The target is a YlbF family regulator from Caldilineaceae, or possibly one domain of it. The site is a mostly helical surface that mixes charged and polar side chains with hydrophobic patches, and the binder is a 120-residue nanobody.

Target sequence: MTTGRQNDSRRALQLVMRHCAALQRWQLSRLYREDAHFREICRHYAICVDMQNKYARDSHTLEARRFQAQYEDLMKSLMAEVLAMVVSTETGGNSDGAQGHSRHG

Starting nanobody: QVKLQQSGGGLVQPGGSLRLSCAASESIASAASAGWYRQAPGNQRELVATIYSSGAALYADSVKGRFTISRDNAKNTVYLQMNNLEPGDTAVYYCNLHIRRGGGYTYDYWGQGTQVTVSS

Predicted structure:
Amino acid sequence: MTTGRQNDSRRALQLVMRHCAALQRWQLSRLYREDAHFREICRHYAICVDMQNKYARDSHTLEARRFQAQYEDLMKSLMAEVLAMVVSTETGGNSDGAQGHSRHG
Amino acid sequence: QVKLQQSGGGLVQPGGSLRLSCAASESIASAASAGWYRQAPGNQRELVATIYSSGAALYADSVKGRFTISRDNAKNTVYLQMNNLEPGDTAVYYCNLHIRRGGGYTYDYWGQGTQVTVSS
């Protein structure tokens, strides 16, 4: 019932989904529910967005532009991992022989 | 089943340094990510640092510039170098590892925790 934490989690997924609008949104929602690593990626992506916005306020300094570039690189890395997870879910399937099912520990 | 064994914690003065280690029972070369989280009494567990398979690392803003995460695939070990420690860094530190498994998902594994105490 922690509203602040739930709001942050919902926001984190939405930020990722906006970048993956061309991907299968239902797979992203399912991954968010079922995969702890995907939830972590979403939270970290949201941190990057927040830091990028923080440094955008002072985009005229060299230091702020360097930090923005670092967070842009991190966001690219996180999105690449998201795409790899989506592709793996589509091709890997359920280990019991059925395709399209997802598992996590 | 992956097991993570942590070491390197303890009591240190403000301004001091510690290096935390997290040794995995399996190869970490194919891990999607490895990281460190910390939890002080009465607080939520919070991110300290995560390193991804690409080599990119994300740090909590409060530790950026003072802490460095690294991994040594030959030793199956993840490290956290902590410099210029402050009393606010006092917490139990947990390493975690995300390993890809069949079906396209990753599973997370956590170390047992190690206490870091920064006391004036």

Every structure and binding effect described here is computed, with no measurement behind it. Residues are numbered sequentially along each chain, so the nanobody follows no antibody numbering scheme. Mutations are always in the nanobody, and each variant is compared with the reference, the best design up to that point.

## Variant 1: T106V/Y107N

Problem: What does T106V/Y107N do in CDR3, the nanobody's third binding loop?

Solution: Predicted binding is essentially unchanged, and the starting design remains the reference. T106 hydrogen bonds to target D35 and packs against target H37. Valine, with a methyl in place of the hydroxyl, keeps only the packing. N107 gives up the tyrosine's contact with target R103, and the nanobody's H98 stops packing on target E40. The contacts do not explain why these losses are tolerated.

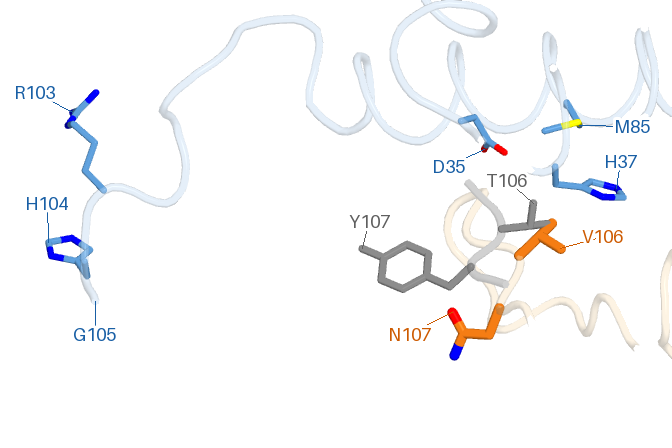
T106V/Y107N near target D35, H37 and R103, with old side chains in gray, new ones in orange and target residues in blue. Each close-up shows one of several predicted models, with close polar atoms joined by dashes; the text follows the consensus of the predictions, so the two can differ.

## Variant 2: D108E

Problem: Does it matter if D108E lengthens an acidic CDR3 side chain by one carbon?

Solution: Predicted binding is improved, and D108E joins the reference. D108 only grazes target A36, whereas E108 makes a backbone-to-backbone hydrogen bond with the target's last residue, G105. Elsewhere, the nanobody's S33 gains a hydrogen bond to target E40, and its H98 packs against target A36. None of these new contacts uses the glutamate side chain, so the benefit may be indirect.

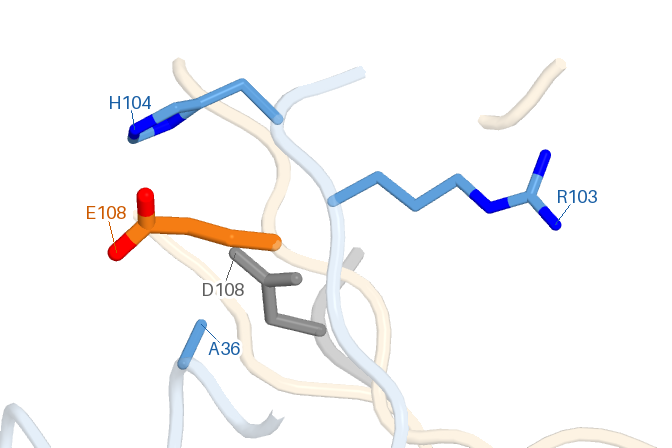
D108E beside target A36, R103 and H104.

## Variant 3: A57I/Y107K

Problem: How does the design respond to A57I in CDR2 together with Y107K in CDR3?

Solution: Computed binding goes up, and both mutations are carried forward. I57 only brushes target L74, as alanine did, and K107 loses the tyrosine's packing on target R103 without finding a steady partner. The nanobody's Y105 also leaves target H101. The gain may come from new hydrogen bonds elsewhere, from S33 to target H37 and from the T106 backbone to target D35. Neither mutation can be credited alone.

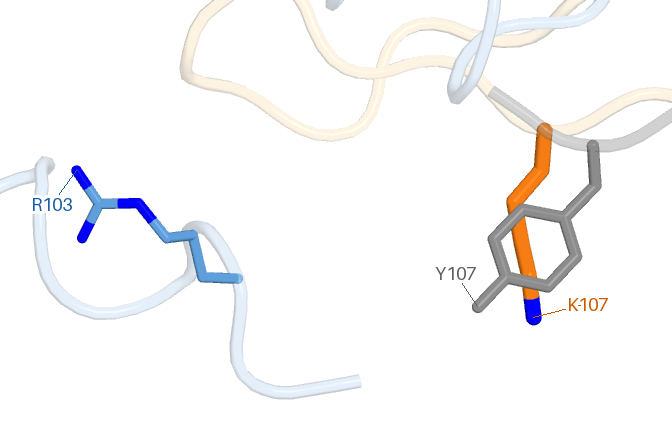
Y107K beside target R103.

## Variant 4: Y52T

Problem: What happens when Y52T trades an aromatic CDR2 residue for a small one?

Solution: Predicted binding is sharply reduced, and the complex can no longer be modelled with confidence. In the reference, Y52 packs against target H37 and L78 and hydrogen bonds to target H44. Threonine also has a hydroxyl but is probably too short to span those partners, though the uncertain pose leaves its contacts unknown.

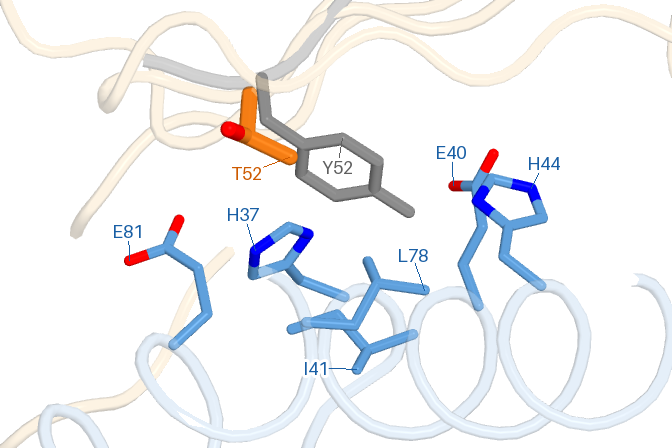
Y52T among target H37, H44 and L78.

## Variant 5: Y52S/H98T

Problem: What about Y52S/H98T, which puts small polar side chains in both CDR2 and CDR3?

Solution: Computed binding goes down steeply, again with no reliable pose. Besides the tyrosine, this variant removes H98, which packs against target A36, H37 and E40 and hydrogen bonds to E40. Losing both rings plausibly leaves the center of the site poorly covered, but their shares cannot be separated here.

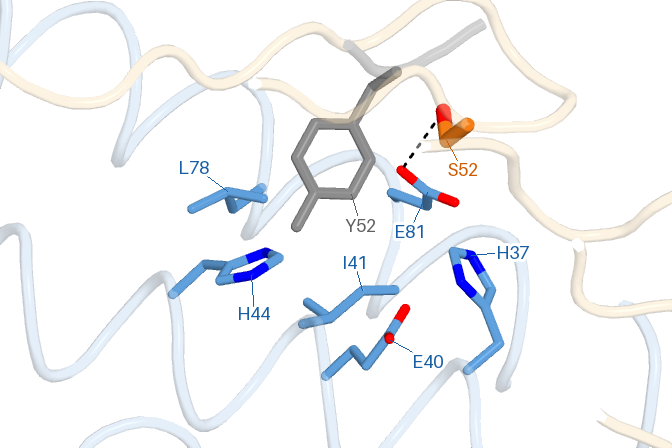
Y52S among target H37, H44 and L78.

## Variant 6: T106V

Problem: How does T106V fare alone, in a reference that now carries three mutations?

Solution: Predicted binding is reduced. V106 still packs on target H37, but both the side-chain and backbone hydrogen bonds to target D35 disappear, as does the bond from the nanobody's S33 to target H37. Variant 1 tolerated valine alongside Y107N, before the backbone bond had formed, so the cost seems to depend on context.

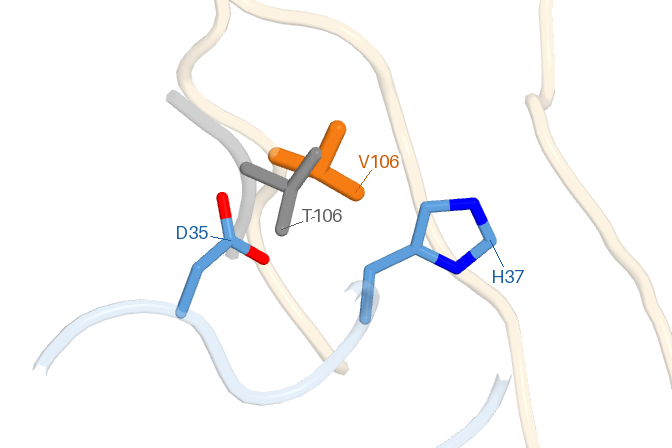
T106V beside target D35 and H37.

## Variant 7: G104A

Problem: What is the effect of adding a methyl group to CDR3 with G104A?

Solution: Predicted binding is about the same, so the reference stands. G104 lies loosely against target D35, M85, S88 and T89, and alanine packs against M85. A methyl is a natural partner for methionine, but this contact is apparently too small to matter.

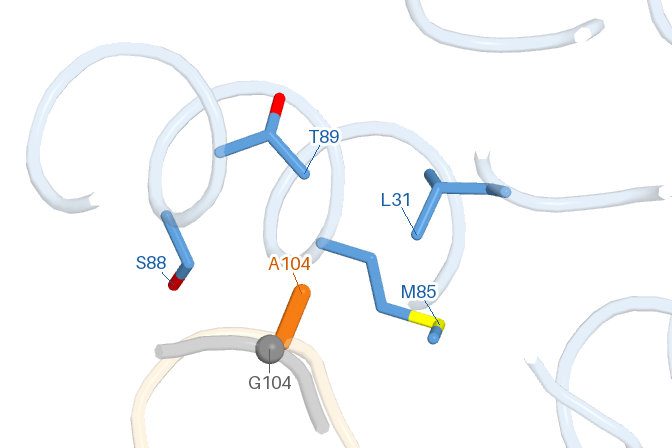
G104A near target M85, S88 and T89.

## Variant 8: A56S/Y105H

Problem: What follows from A56S in CDR2 combined with Y105H in CDR3?

Solution: Computed binding holds level, and neither mutation is kept. A56 skims target L74 and S77, and the serine hydroxyl adds a hydrogen bond to S77. Y105 only grazes target D35, and histidine is similarly loose against target E34 and D35. An extra hydrogen bond need not pay, perhaps because both partners can bond to water instead.

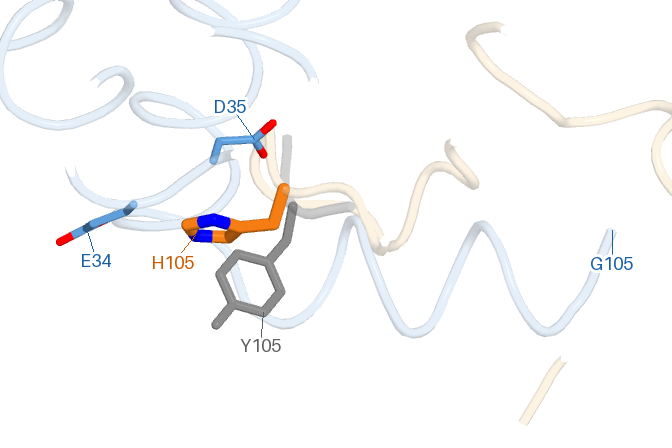
Y105H beside target E34 and D35.

## Variant 9: G103N/T106N

Problem: What do two asparagines, G103N/T106N, do in CDR3?

Solution: Predicted binding is improved, and the pair enters the reference. G103 brushes target S88 and T89, while N103 has no steady contact. N106 keeps threonine's hydrogen bonds to target D35 and its packing on target H37, then adds packing on D35 and a backbone-to-backbone bond with target A36. Its amide is a good hydrogen bond donor for an aspartate.

Elsewhere in the nanobody, Y52 gains packing on target L74 and R100 bonds to target S88. Against that, S33 loses its bond to target H37, Y37 its bond to target E40, and E108 its packing on target A36. The contacts point toward N106, but no variant isolates it.

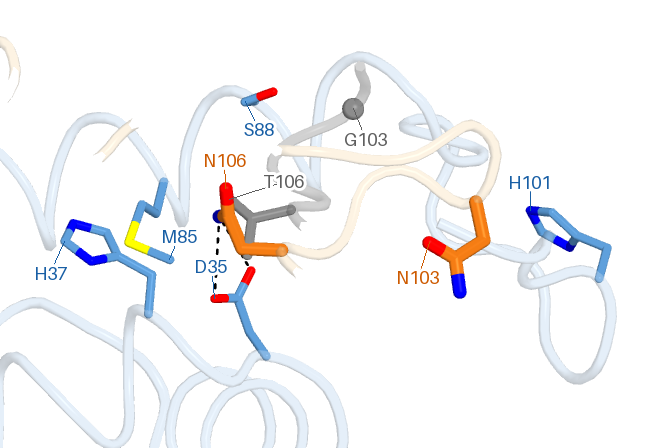
G103N/T106N near target D35, H37, M85 and S88.

## Variant 10: A32F

Problem: How does a large aromatic side chain behave in CDR1, with A32F?

Solution: Computed binding goes down by a wide margin. A32 packs on target H37. Phenylalanine does too and also reaches target E81, while the nanobody's Y37 regains its bond to target E40. These added contacts do not explain the drop, though the ring may crowd the site or shield E81 from water.

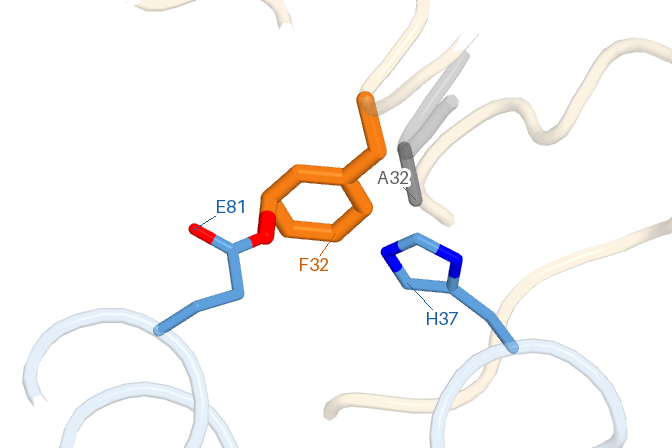
A32F beside target H37 and E81.

## Variant 11: S54H/N106V

Problem: What comes of pairing S54H in CDR2 with N106V in CDR3?

Solution: Predicted binding is greatly reduced. S54 hydrogen bonds to target S77, whereas histidine merely packs there. V106 preserves the backbone bonds and packing but cannot make asparagine's side-chain bond to target D35. The nanobody's R100 also loses its bond to target S88. The missing polar contacts likely outweigh new packing between its L58 and target I47, and either mutation could be responsible.

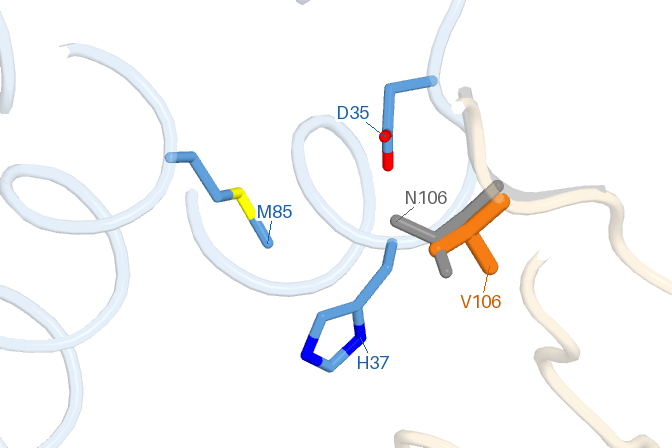
N106V near target D35, H37 and M85.

## Variant 12: S33T/Y52R

Problem: How does the interface take S33T in CDR1 with a positive charge, Y52R, in CDR2?

Solution: Computed binding falls a long way. T33 keeps serine's hydrogen bond to target E40 and adds packing on target H37. R52 forms a salt bridge with target E81, bonds to target H37 and still packs on target L78, but loses tyrosine's bond to target H44 and its packing on target H37 and L74. A salt bridge seems a poor substitute for the ring, although S33T may contribute.

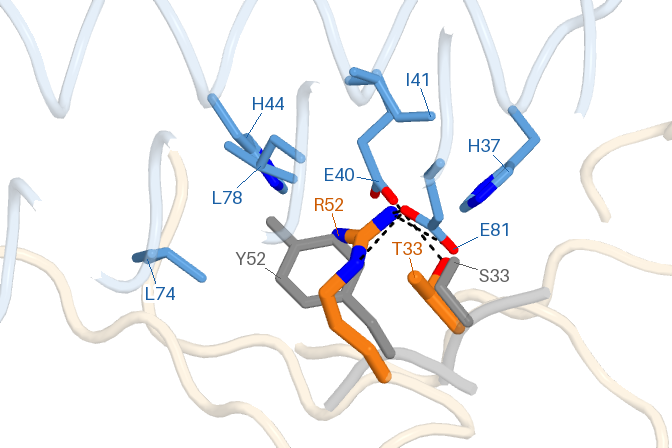
S33T/Y52R among target H37, E40, H44, L78 and E81.

## Variant 13: Y105F

Problem: What changes when Y105F removes a hydroxyl from CDR3?

Solution: Predicted binding is effectively unchanged, and tyrosine stays. In this reference, Y105 packs against target L31, E34 and D35 and hydrogen bonds to target R30. Phenylalanine keeps the packing and loses the bond, which suggests that the hydroxyl adds little.

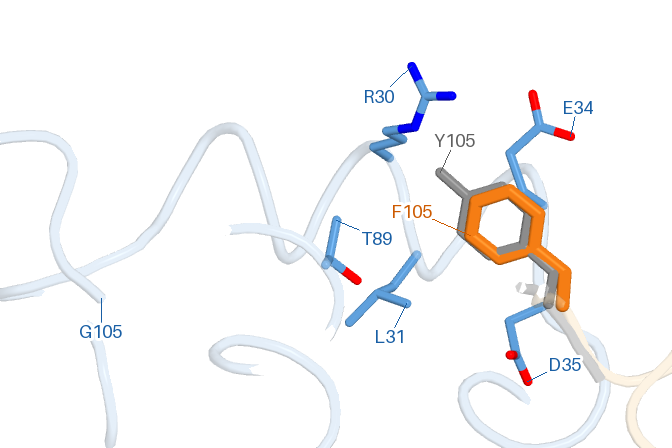
Y105F beside target R30, L31, E34 and D35.

## Variant 14: H98F/N106V

Problem: What if H98F/N106V makes two polar CDR3 positions hydrophobic?

Solution: Predicted binding is strongly reduced, and the nanobody shifts on the target. F98 packs where histidine did but cannot hydrogen bond to target E40. V106 retains only its packing on target H37, losing its hold on target D35 and A36. The nanobody's Y52, R100 and Y105 lose contacts too. Both mutations leave an acidic target residue without a donor it had, which may be what unseats the loop.

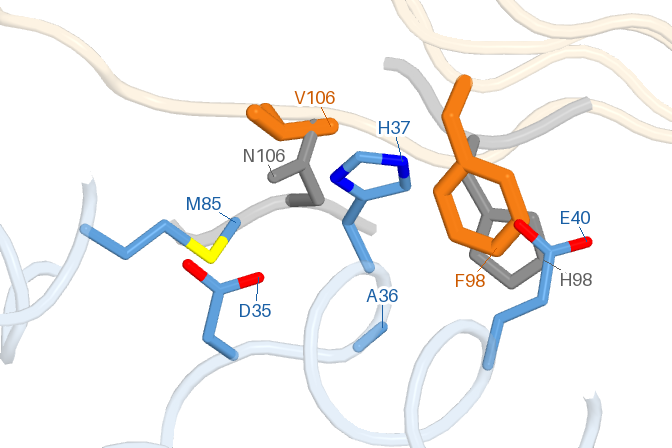
H98F/N106V near target D35, A36, H37 and E40.

## Variant 15: Y52S

Problem: What does the CDR2 mutation Y52S do alone in the current reference?

Solution: Computed binding goes down, though less than in the earlier variants at this position. Serine only grazes target E81, abandoning tyrosine's contacts with target H37, H44, L74 and L78. In the framework, K64 stops packing on target F67, while Y37 and D61 gain bonds to target E40 and Y71, respectively. Those bonds apparently cannot make up for the ring.

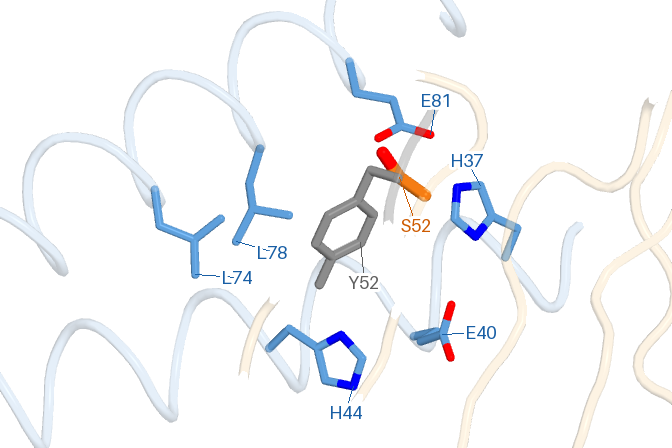
Y52S among target H37, H44, L74, L78 and E81.

## Variant 16: A32S/I57K

Problem: What happens with A32S in CDR1 and I57K in CDR2, both more polar than before?

Solution: Predicted binding is much as it was, and the reference is retained. S32 packs on target H37 just as alanine does, and K57, like isoleucine, only skims target L74. Set beside A32F, this suggests that size matters more than polarity at position 32.

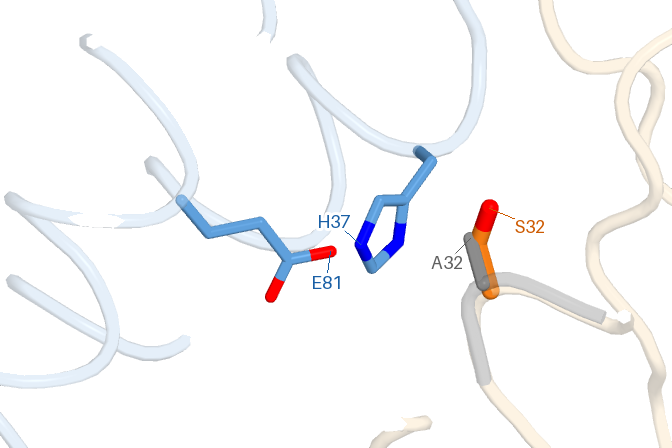
A32S beside target H37 and E81.

## Variant 17: T50S/H98G

Problem: How does trimming side chains in CDR2 and CDR3 with T50S/H98G affect the design?

Solution: Predicted binding is reduced. S50 loses threonine's packing on target H44, and G98 gives up histidine's packing and its bond to target E40, only brushing target H37. The nanobody's S33 loses its E40 bond as well, and N106 its backbone bond to target A36. New contacts, including Y52 with target I41 and S53 with target E81, do not appear to compensate.

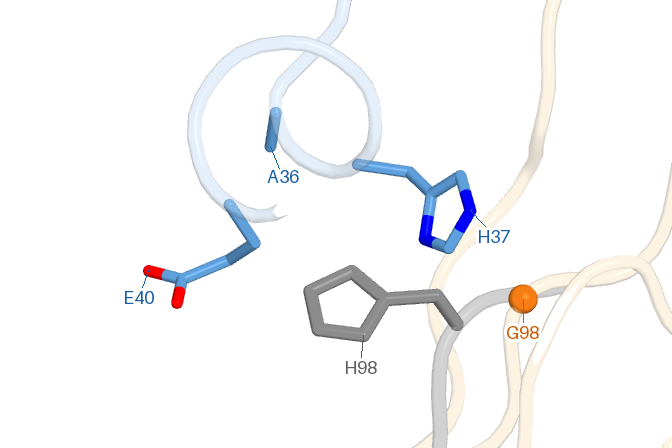
H98G beside target A36, H37 and E40.

## Variant 18: S33E/R100K

Problem: What results from an acid in CDR1, S33E, together with R100K in CDR3?

Solution: Computed binding goes down. E33 packs on and bonds to target H37, but it replaces serine's hydrogen bond to target E40 with a nearby negative charge. The nanobody's H98 also switches its bond from target E40 to H37, and K100 loses arginine's bond to target S88. Charge repulsion is a plausible cause, though R100K may share the cost.

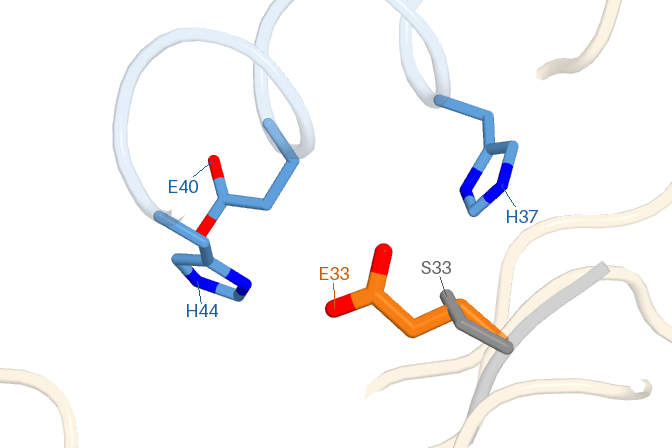
S33E near target H37, E40 and H44.

## Variant 19: T50V/H98S

Problem: How does T50V in CDR2 combine with H98S in CDR3?

Solution: Predicted binding is reduced here too. V50 packs on target H44 as threonine does. S98 packs only on target H37, losing histidine's packing on target A36 and E40 and its bond to E40, while the nanobody's E108 picks up packing on A36. With the contact at position 50 preserved, the missing histidine is the likelier cause.

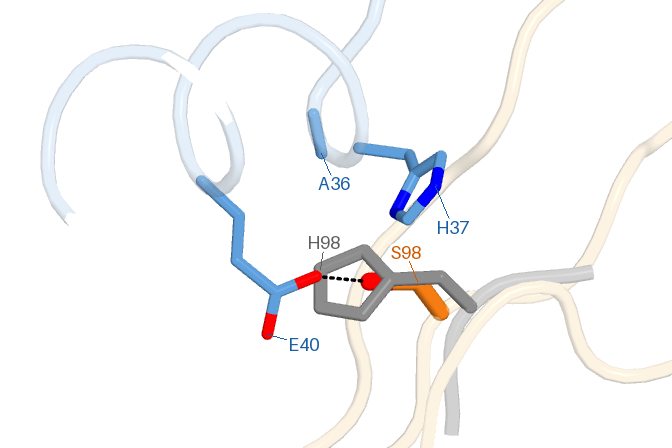
H98S beside target A36, H37 and E40.

## What this target wants

The best design is variant 9, which carries A57I/G103N/T106N/Y107K/D108E. Its predicted binding is greatly improved over the start, and its interface is modelled with confidence.

Final nanobody: QVKLQQSGGGLVQPGGSLRLSCAASESIASAASAGWYRQAPGNQRELVATIYSSGAILYADSVKGRFTISRDNAKNTVYLQMNNLEPGDTAVYYCNLHIRRGNGYNKEYWGQGTQVTVSS

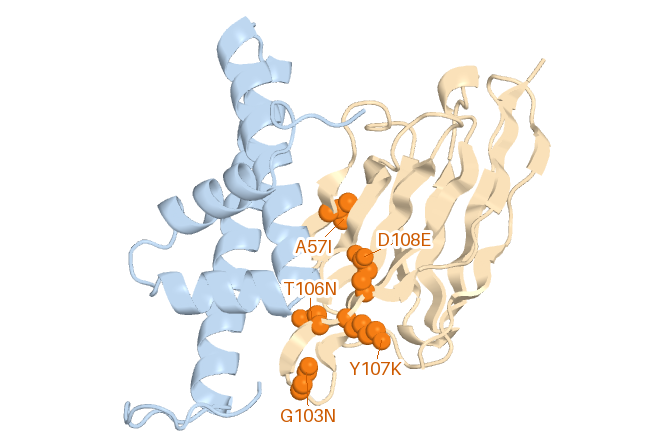
The final complex, with the target in pale blue, the nanobody in pale orange and side chains that differ from the start as orange spheres.

The predictions favor a nanobody that surrounds target H37 and supplies hydrogen bond donors to target D35 and E40. That means tyrosine at nanobody position 52, spanning target H37, H44, L74 and L78; histidine at 98 and a small hydroxyl at 33, both facing target E40; and asparagine at 106, against target D35. Position 32 should stay small. Glutamate is favored at 108, probably indirectly, while positions 57, 104 and 105 tolerate the alternatives tried. The nanobody's L47, L58, D61 and K64 extend the interface across target H44, M51, K54 and F67, but their importance is untested.

The predictions argue against bulk at 32 and against replacing Y52. With less certainty, since mutations often came in pairs, they also disfavor an acid beside target E40 and side chains at 54, 98 or 106 that give up their hydrogen bonds to the target.